A phenylalanine on a strand of the target, a bis(5'-nucleosyl)-tetraphosphatase [asymmetrical] from Parachlamydiales, lay against three side chains of a helical, 93-residue minibinder. All structures and outcomes described here were computed, not measured in an assay.

Target: MKLETSFGVIPLRKHSGVWEVLLVQHLGGNHWGFPKGKAEDMETSRETASRELLEETGLTIKRYLTDAEIKEHYDFIKGGEEIKKSVTYFIAEVQGKAVFQKEELFNLKWVPLFEAEAHLTFPEARNVCLQAISLFDSFDLTVN

Starting binder: GANERFAQIAEEKEQIVALINGLIAEILALSGAEQRRKARHLLKATENESEYLFRLLTAIASRVDPEEVTALDSEMDETFKGQEQRLREIIAQ

Here is the predicted structure of the unmutated complex.
């Protein structure tokens, strides 16, 4: 049994009056999810999440929309070992123009937040999306 | 049985993944900065695809559906052998 931990961002923007979330399609073309990755060196969890967002999509965090964190867990077997994976997501409004690294990702897409669940491949990511939606009324949506 | 086929597929794909990691290490040690940059992204892609495909393989093994196992076996080959070819092209530059 081996434990693995990743940190990611649920990246939101308001576009034409609609809150949208960015989904990433991983290389191979068959898996949609949120940007995430493992910590490097002495990074905090938020430092990891923001670095992975930047590396995968070119986007930066404008502001975090809530202090709430959303976690997903799943298990799989690789190399003859059971891997217990945990991912923690931060919910943030992001800024910049999304440009993906073709060596790492196949595509990106913005979808309305309330329609995003159906685009996600794994049940665990769909549950993360539903939890983010359930927190929507608590987001700090103050416009500056 | 199904467990034996699952174990065989997993072992075969782990061997291909090991080859991929060796090619990445070669690029990181011996190639220029742009090739190393591409290899670091391809390393992360390989990790993501391995996680995805082994999650599917784990889920399918519990259902014992031969057509799904055959389809996933082929998908894993296409993905990992495609990755190997991308890395060999970088080395050839």
């Amino acid at each position: 049994m081996k434990l693995e931990t990743s940190f990611g961002v649920i990246p939101l923007r308001k576009h034409s009056g609609v809150w949208e979330v960015l989904l990433v399609q991983h290389l191979g073309g068959n898996h949609w999810g949120f940007p995430k990755g493992k910590a490097e060196d002495m990074e905090t969890s938020r430092e990891t999440a923001s670095r992975e967002l930047l590396e995968e999509t070119g986007l930066t965090i404008k502001r975090y929309l809530t202090d709430a964190e959303i976690k997903e867990h799943y298990d799989f077997i690789k190399g003859g070992e059971e891997i217990k994976k945990s991912v923690t997501y931060f919910i943030a409004e992001v800024q910049g123009k999304a440009v993906f690294q073709k060596e790492e990702l196949f595509n990106l897409k913005w979808v309305p937040l309330f329609e995003a669940e159906a685009h996600l491949t794994f049940p665990e990511a769909r549950n993360v999306c539903l939890q983010a939606i359930s927190l929507f009324d608590s987001f700090d949506l103050t416009v500056n | 049985g199904a467990n034996e086929r699952f174990a065989q597929i997993a072992e075969e794909k782990e061997q291909i993944v090991a080859l991929i990691n060796g090619l990445i290490a070669e690029i990181l040690a011996l190639s220029g900065a742009e090739q190393r940059r591409k290899a670091r992204h391809l390393l992360k892609a390989t990790e993501n695809e391995s996680e995805y495909l082994f999650r599917l393989l784990t889920a399918i093994a519990s259902r014992v559906d031969p057509e799904e196992v055959t389809a996933l076996d082929s998908e894993m080959d296409e993905t990992f052998k495609g990755q190997e070819q991308r890395l060999r092209e970088i080395i050839a530059q």

That phenylalanine, F76, formed an aromatic patch with target Y74 and F122, which binder helix 2 met through residues including E51, R55 and T58. The same helix crossed target L27 and presented H41 and K44 to a cluster of target glutamates.

## Design 1: Y52I

With Y52I, in helix 2, the predicted interface was likely better than that of the starting binder. Isoleucine kept tyrosine's contacts with target H31 and F122 but exchanged N30 for L27. Binder L53 and T79 also reached that leucine as A45 left it, suggesting better hydrophobic packing in this setting. This became the running best.

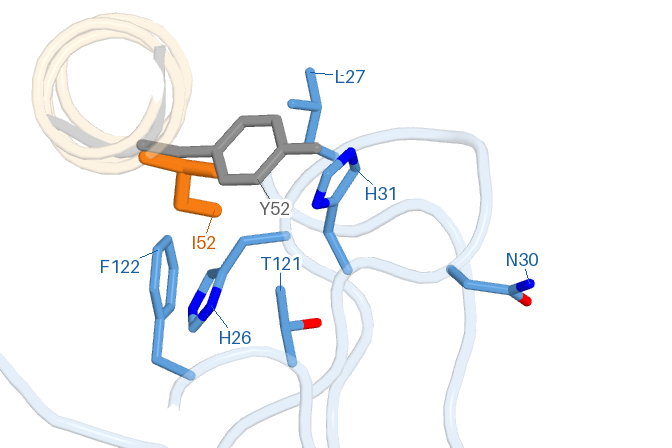
Y52I beside target L27, N30, H31 and F122, with the old side chain gray, the new one orange and target residues blue. Here and below, any dashes link polar atoms that lie close in one sampled model; the text counts only contacts that most of the models share.

## Design 2: E49D+E51S+E75Q

E49D+E51S+E75Q greatly reduced predicted target engagement relative to the running best, and no reliable pose emerged. Binder E51 had formed salt bridges with target K36 and K85 and a hydrogen bond with Y74. A short, neutral serine probably could not sustain that network, although the other edits also endangered contacts, with target L27 and H31.

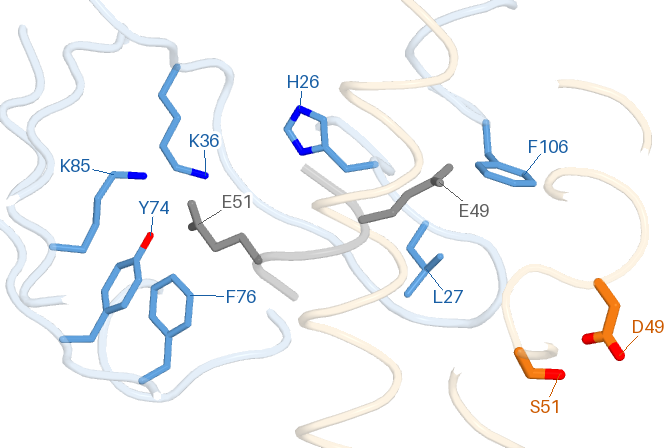
E51S and E49D laid onto the earlier pose, near target L27, K36, Y74 and K85.

## Design 3: E51Q+L53M+R55S

After E51Q+L53M+R55S, binding was expected to be much weaker, and the binder could not be placed with confidence. Binder L53 had touched target L27, while R55 had lain across the aromatic patch and paired with target E124. Removing the charges at binder positions 51 and 55 plausibly loosened helix 2, but neither change was isolated.

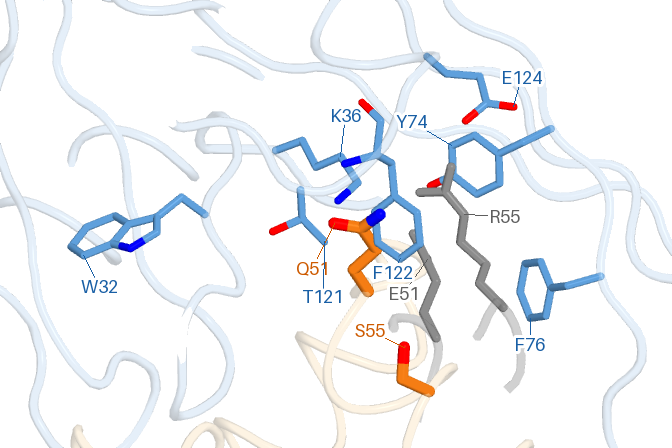
R55S and E51Q overlaid on the earlier pose, with target K36, Y74, F76, F122 and E124.

## Design 4: L42N+E51Y+E75N

The modelled interface for L42N+E51Y+E75N was likely far worse than that of the running best, with no dependable pose. Tyrosine might suit aromatic neighbors, but it cannot replace glutamate's attraction to the target lysines. The asparagines also replaced residues that had contacted target E103 and H31, leaving the cause uncertain.

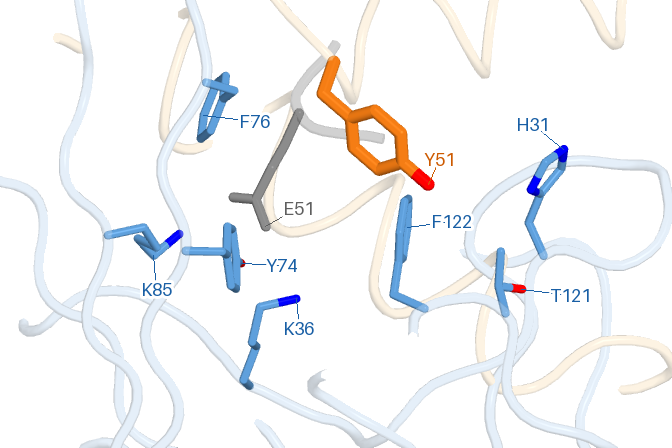
E51Y superimposed on the earlier pose, among target K36, Y74, F76 and K85.

## Design 5: E14M

E14M, in helix 1, reduced computed engagement relative to the running best. Methionine still rested against target K78 and G79 but lacked glutamate's hydrogen bond to the G79 backbone. The binder shifted, and its H41 lost a hydrogen bond to target E104, suggesting that the glutamate had helped position it.

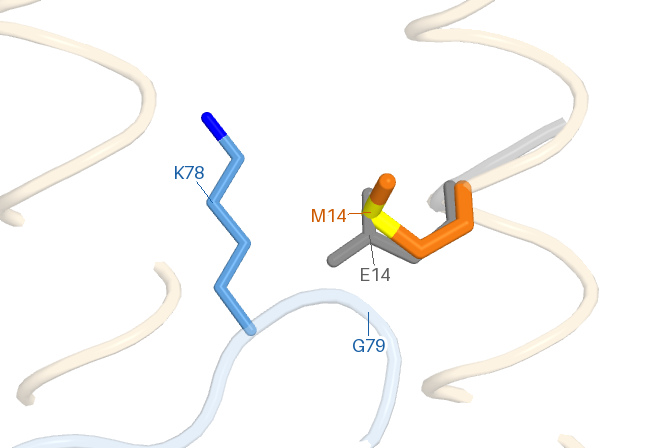
E14M next to target K78 and G79.

## Design 6: K44E

Predicted binding fell sharply after K44E. This helix 2 lysine had formed salt bridges with target E40, E52 and E55. Glutamate lost them and placed a negative charge near target E55, and the binder moved. Repulsion in this acidic cluster was the likely cause.

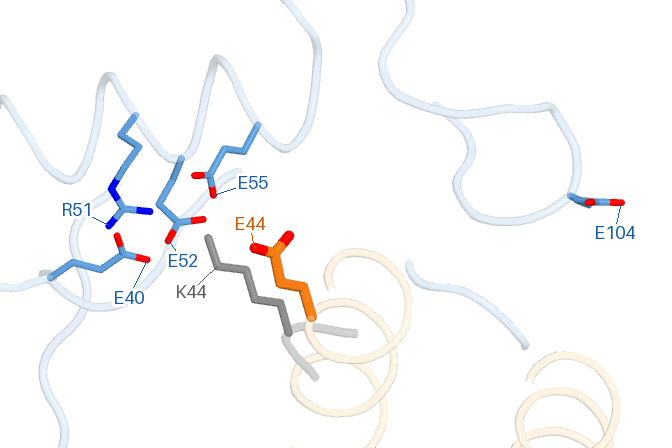
K44E with target E40, R51, E52, E55 and E104.

## Design 7: L42K+R55K+E75D

For L42K+R55K+E75D, the computed interface was likely much poorer than that of the running best, and its geometry remained unresolved. Lysine at binder position 55 preserved the charge but lacked arginine's flat guanidinium group, which suits aromatic surfaces. Disturbing the other two positions, beside target E103 and H31, could equally have mattered.

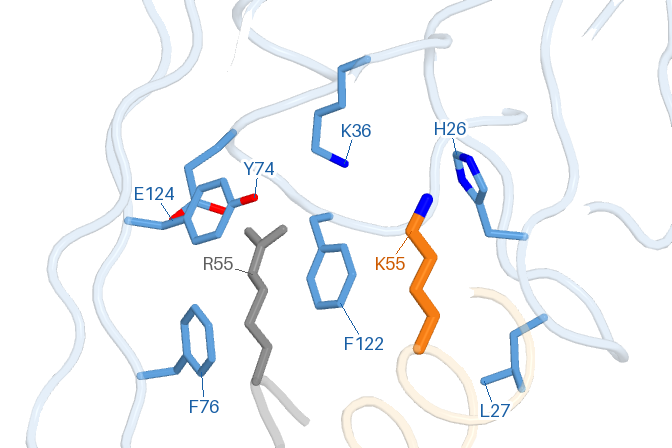
R55K laid onto the earlier pose, near target Y74, F76, F122 and E124.

## Design 8: E12Q+A45Q+F80L

E12Q+A45Q+F80L greatly improved predicted engagement and became the running best. Binder position 45 exchanged target E104 for F106, Q12 in helix 1 grazed target N30 and H31, and position 80 in helix 3 still made no lasting contact. The binder shifted: its L23 reached target L105, its K38 paired with target E103, and its E14 left target K78 and G79. The gain may have come from this rearrangement, but no single edit could be credited.

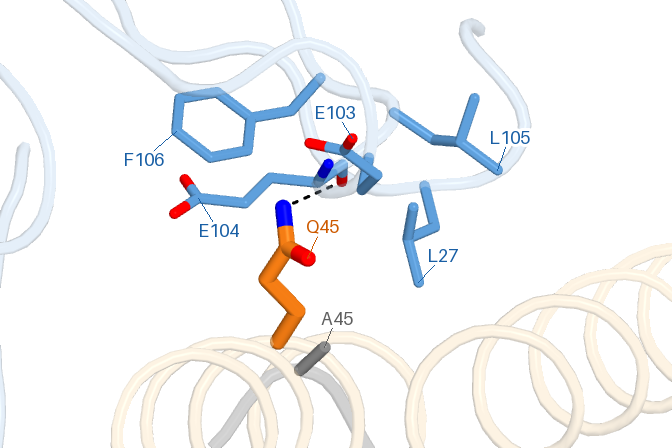
A45Q near target L27, E104, L105 and F106.

## Design 9: E49I+F54D+D77R

Binding after E49I+F54D+D77R was tentatively predicted to weaken. Binder I49 still touched target L27 but lost the hydrogen bond to its backbone and the contact with target H26. Binder D54 no longer reached target I77, and binder R77 lost target K78, whose positive charge probably suited the original aspartate better.

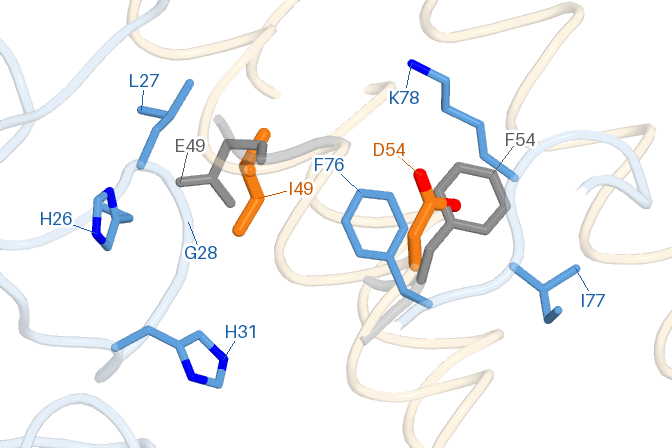
F54D and E49I with target H26, L27, F76, I77 and K78.

## Design 10: N48S+F54E+K81M

The predicted interface for N48S+F54E+K81M was likely worse than that of the running best. Binder S48 gained a hydrogen bond to target H26, and M81 settled against target K78 and G79. However, binder position 54 lost target K78, and binder E51 lost its salt bridge to target K36. Replacing an aromatic ring with a charge beside target F76 may have outweighed the gains.

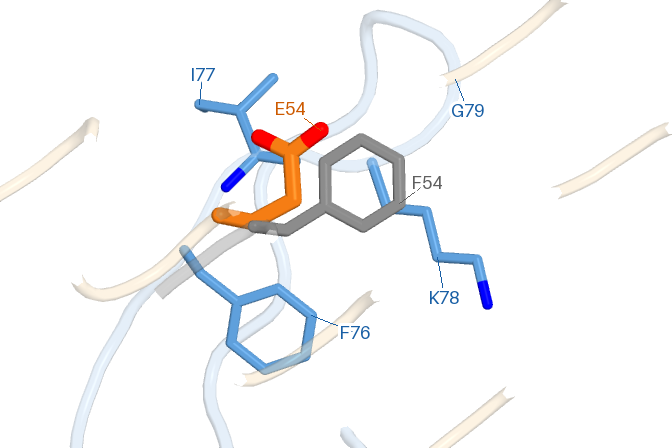
F54E beside target F76, I77 and K78.

## Design 11: E26I

E26I, in helix 1, strongly reduced modelled engagement relative to the running best. Neither side chain made steady contact with the target, so direct contacts did not explain the result. The pose nevertheless shifted, separating binder L23, K38 and E49 from their respective interactions with target L105, E103 and H26.

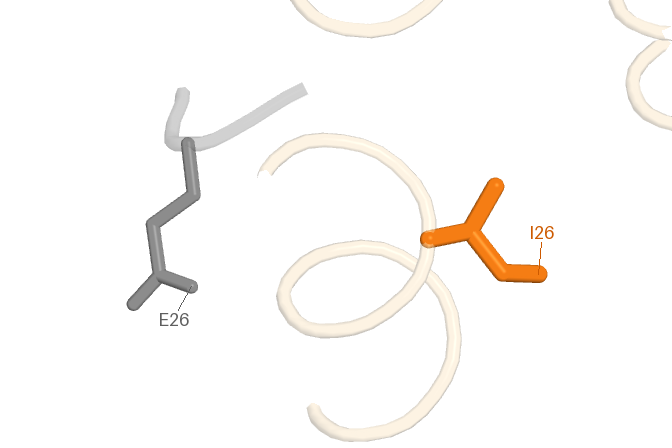
E26I with the old binder laid onto the new pose and no target residue close enough to draw.

## Design 12: Q45A+I52Y+L56A

After Q45A+I52Y+L56A, predicted binding tentatively improved, making this the running best. Two edits restored starting residues: A45 lay against target L27 and E104, and Y52 against target N30, H31 and F122. Shortening binder L56 removed its contacts with target H31 and F122, while binder Q12 gained a hydrogen bond to target N30. Alanine may have made room for tyrosine, which would reconcile this result with design 1, but the edits were not separated.

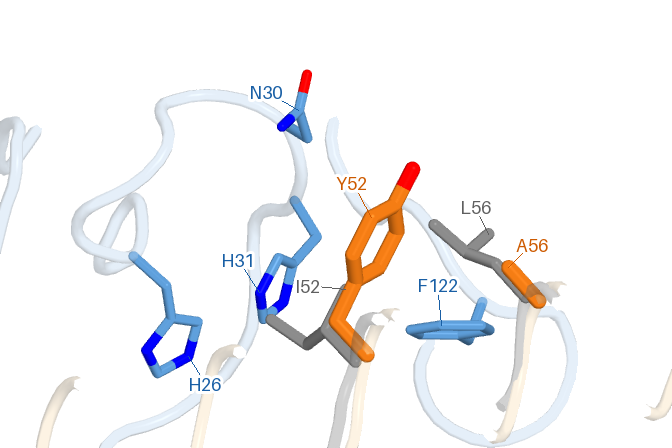
I52Y and L56A near target H26, N30, H31 and F122.

## Design 13: K38N+T58M+K81E

With K38N+T58M+K81E, the modelled interface was likely poorer than that of the running best. Binder N38 lost lysine's salt bridge to target E103. Binder M58 still touched target F76 but lacked the hydroxyl that had bonded to the target I77 backbone. These losses probably outweighed any relief from removing the positive charge of binder K81 near target K78.

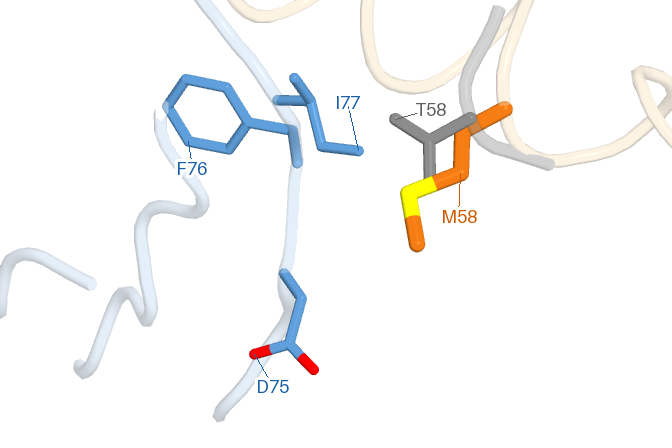
T58M beside target D75, F76 and I77.

## Design 14: H41K+E68A+K81T

H41K+E68A+K81T left predicted engagement comparable to the running best and was not carried forward. Binder K41 replaced histidine's hydrogen bond to target E104 with a salt bridge and bonded to the target E55 backbone, but lost target E103. The two helix 3 positions had little or no contact afterward. The exchanges appeared to balance.

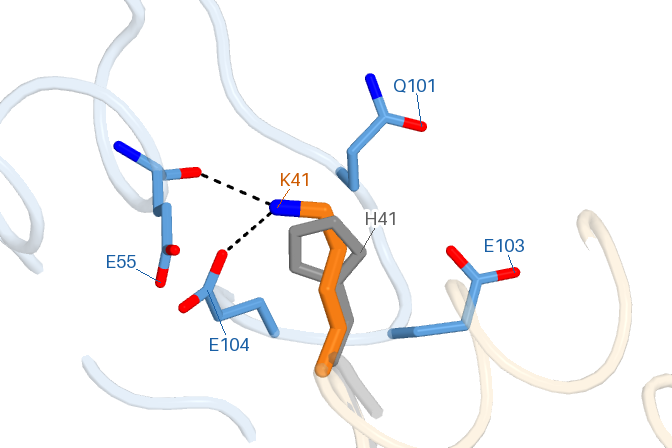
H41K among target E55, Q101, E103 and E104.

## Design 15: G22A+F54H+R86I

Expected binding dropped steeply after G22A+F54H+R86I, and no trustworthy pose was found. Of the replaced residues, only F54 had steadily touched the target, at F76, I77 and K78. The more polar histidine may have fitted that surface poorly, although the other edits could have disturbed the binder's own helices.

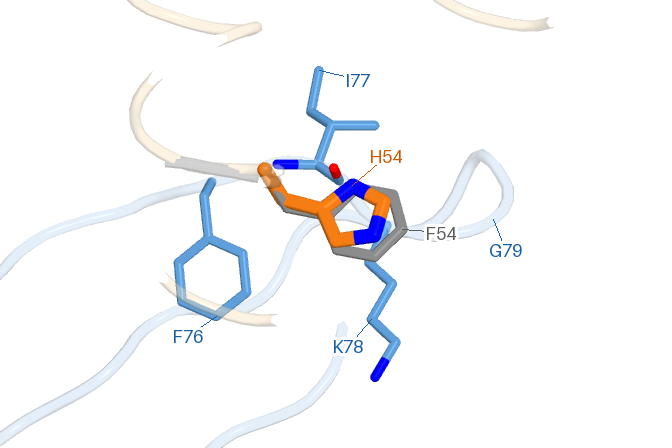
F54H near target F76, I77 and K78.

## Design 16: L23Q+A45V+R55K

The computed interface for L23Q+A45V+R55K was likely far worse than that of the running best. Binder K55 kept arginine's partners, including target E124, so its contacts did not explain the decline. Binder Q23 exchanged target L27 and E103 for L105, binder V45 lost target E104, and binder K38 lost its pairing with target E103. A looser fit against these loops may have contributed.

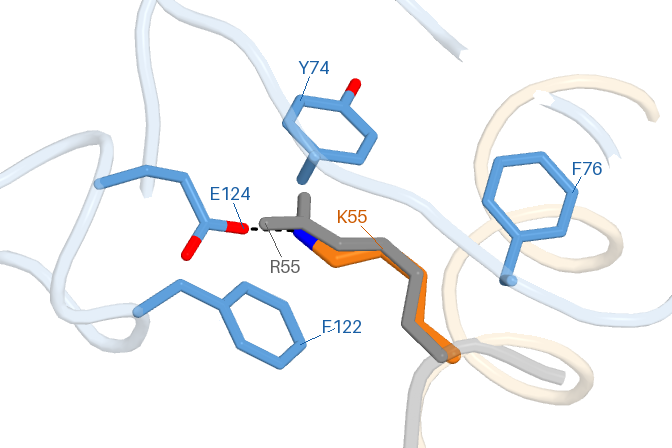
R55K with target Y74, F76, F122 and E124.

## The resulting binder

Design 12 was the overall best, with a confidently modelled interface and predicted binding far better than at the start. Its net edits were E12Q+L56A+F80L.

Final binder: GANERFAQIAEQKEQIVALINGLIAEILALSGAEQRRKARHLLKATENESEYLFRALTAIASRVDPEEVTALDSEMDETLKGQEQRLREIIAQ

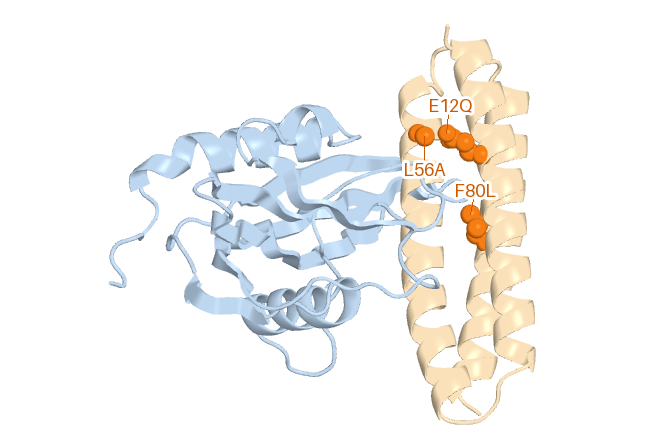
The whole final complex, with the target pale blue, the binder pale orange and side chains that differ from the start as orange spheres.

The predictions favored a binder whose helix 2 matched both the charged and the aromatic parts of this target. The clearest case was a positive side chain at binder position 44, facing target E52, E55 and E104. Evidence from combined edits also favored binder K38 beside target E103, E51 beside target Y74 and K85, and R55 across the aromatic patch to target E124. Histidine or lysine appeared acceptable at binder position 41.

Around these charges, the favored binder placed hydrophobic F54 against target F76, and L23 and a small A45 against target L27. Its Y52, accompanied by a small A56, covered target H31 and F122. Binder E49 and T58 supplied hydrogen bonds to the target backbone, and Q12 supplied one to target N30.

The predictions argued against reversing the charge of binder K44, and against isoleucine in place of E26, which paired with target K102 in the final complex. Less certainly, because the edits came in groups, they disfavored replacing binder E51 or R55, putting a polar residue at position 54, or trading hydrogen bonds to the target backbone for hydrophobic bulk.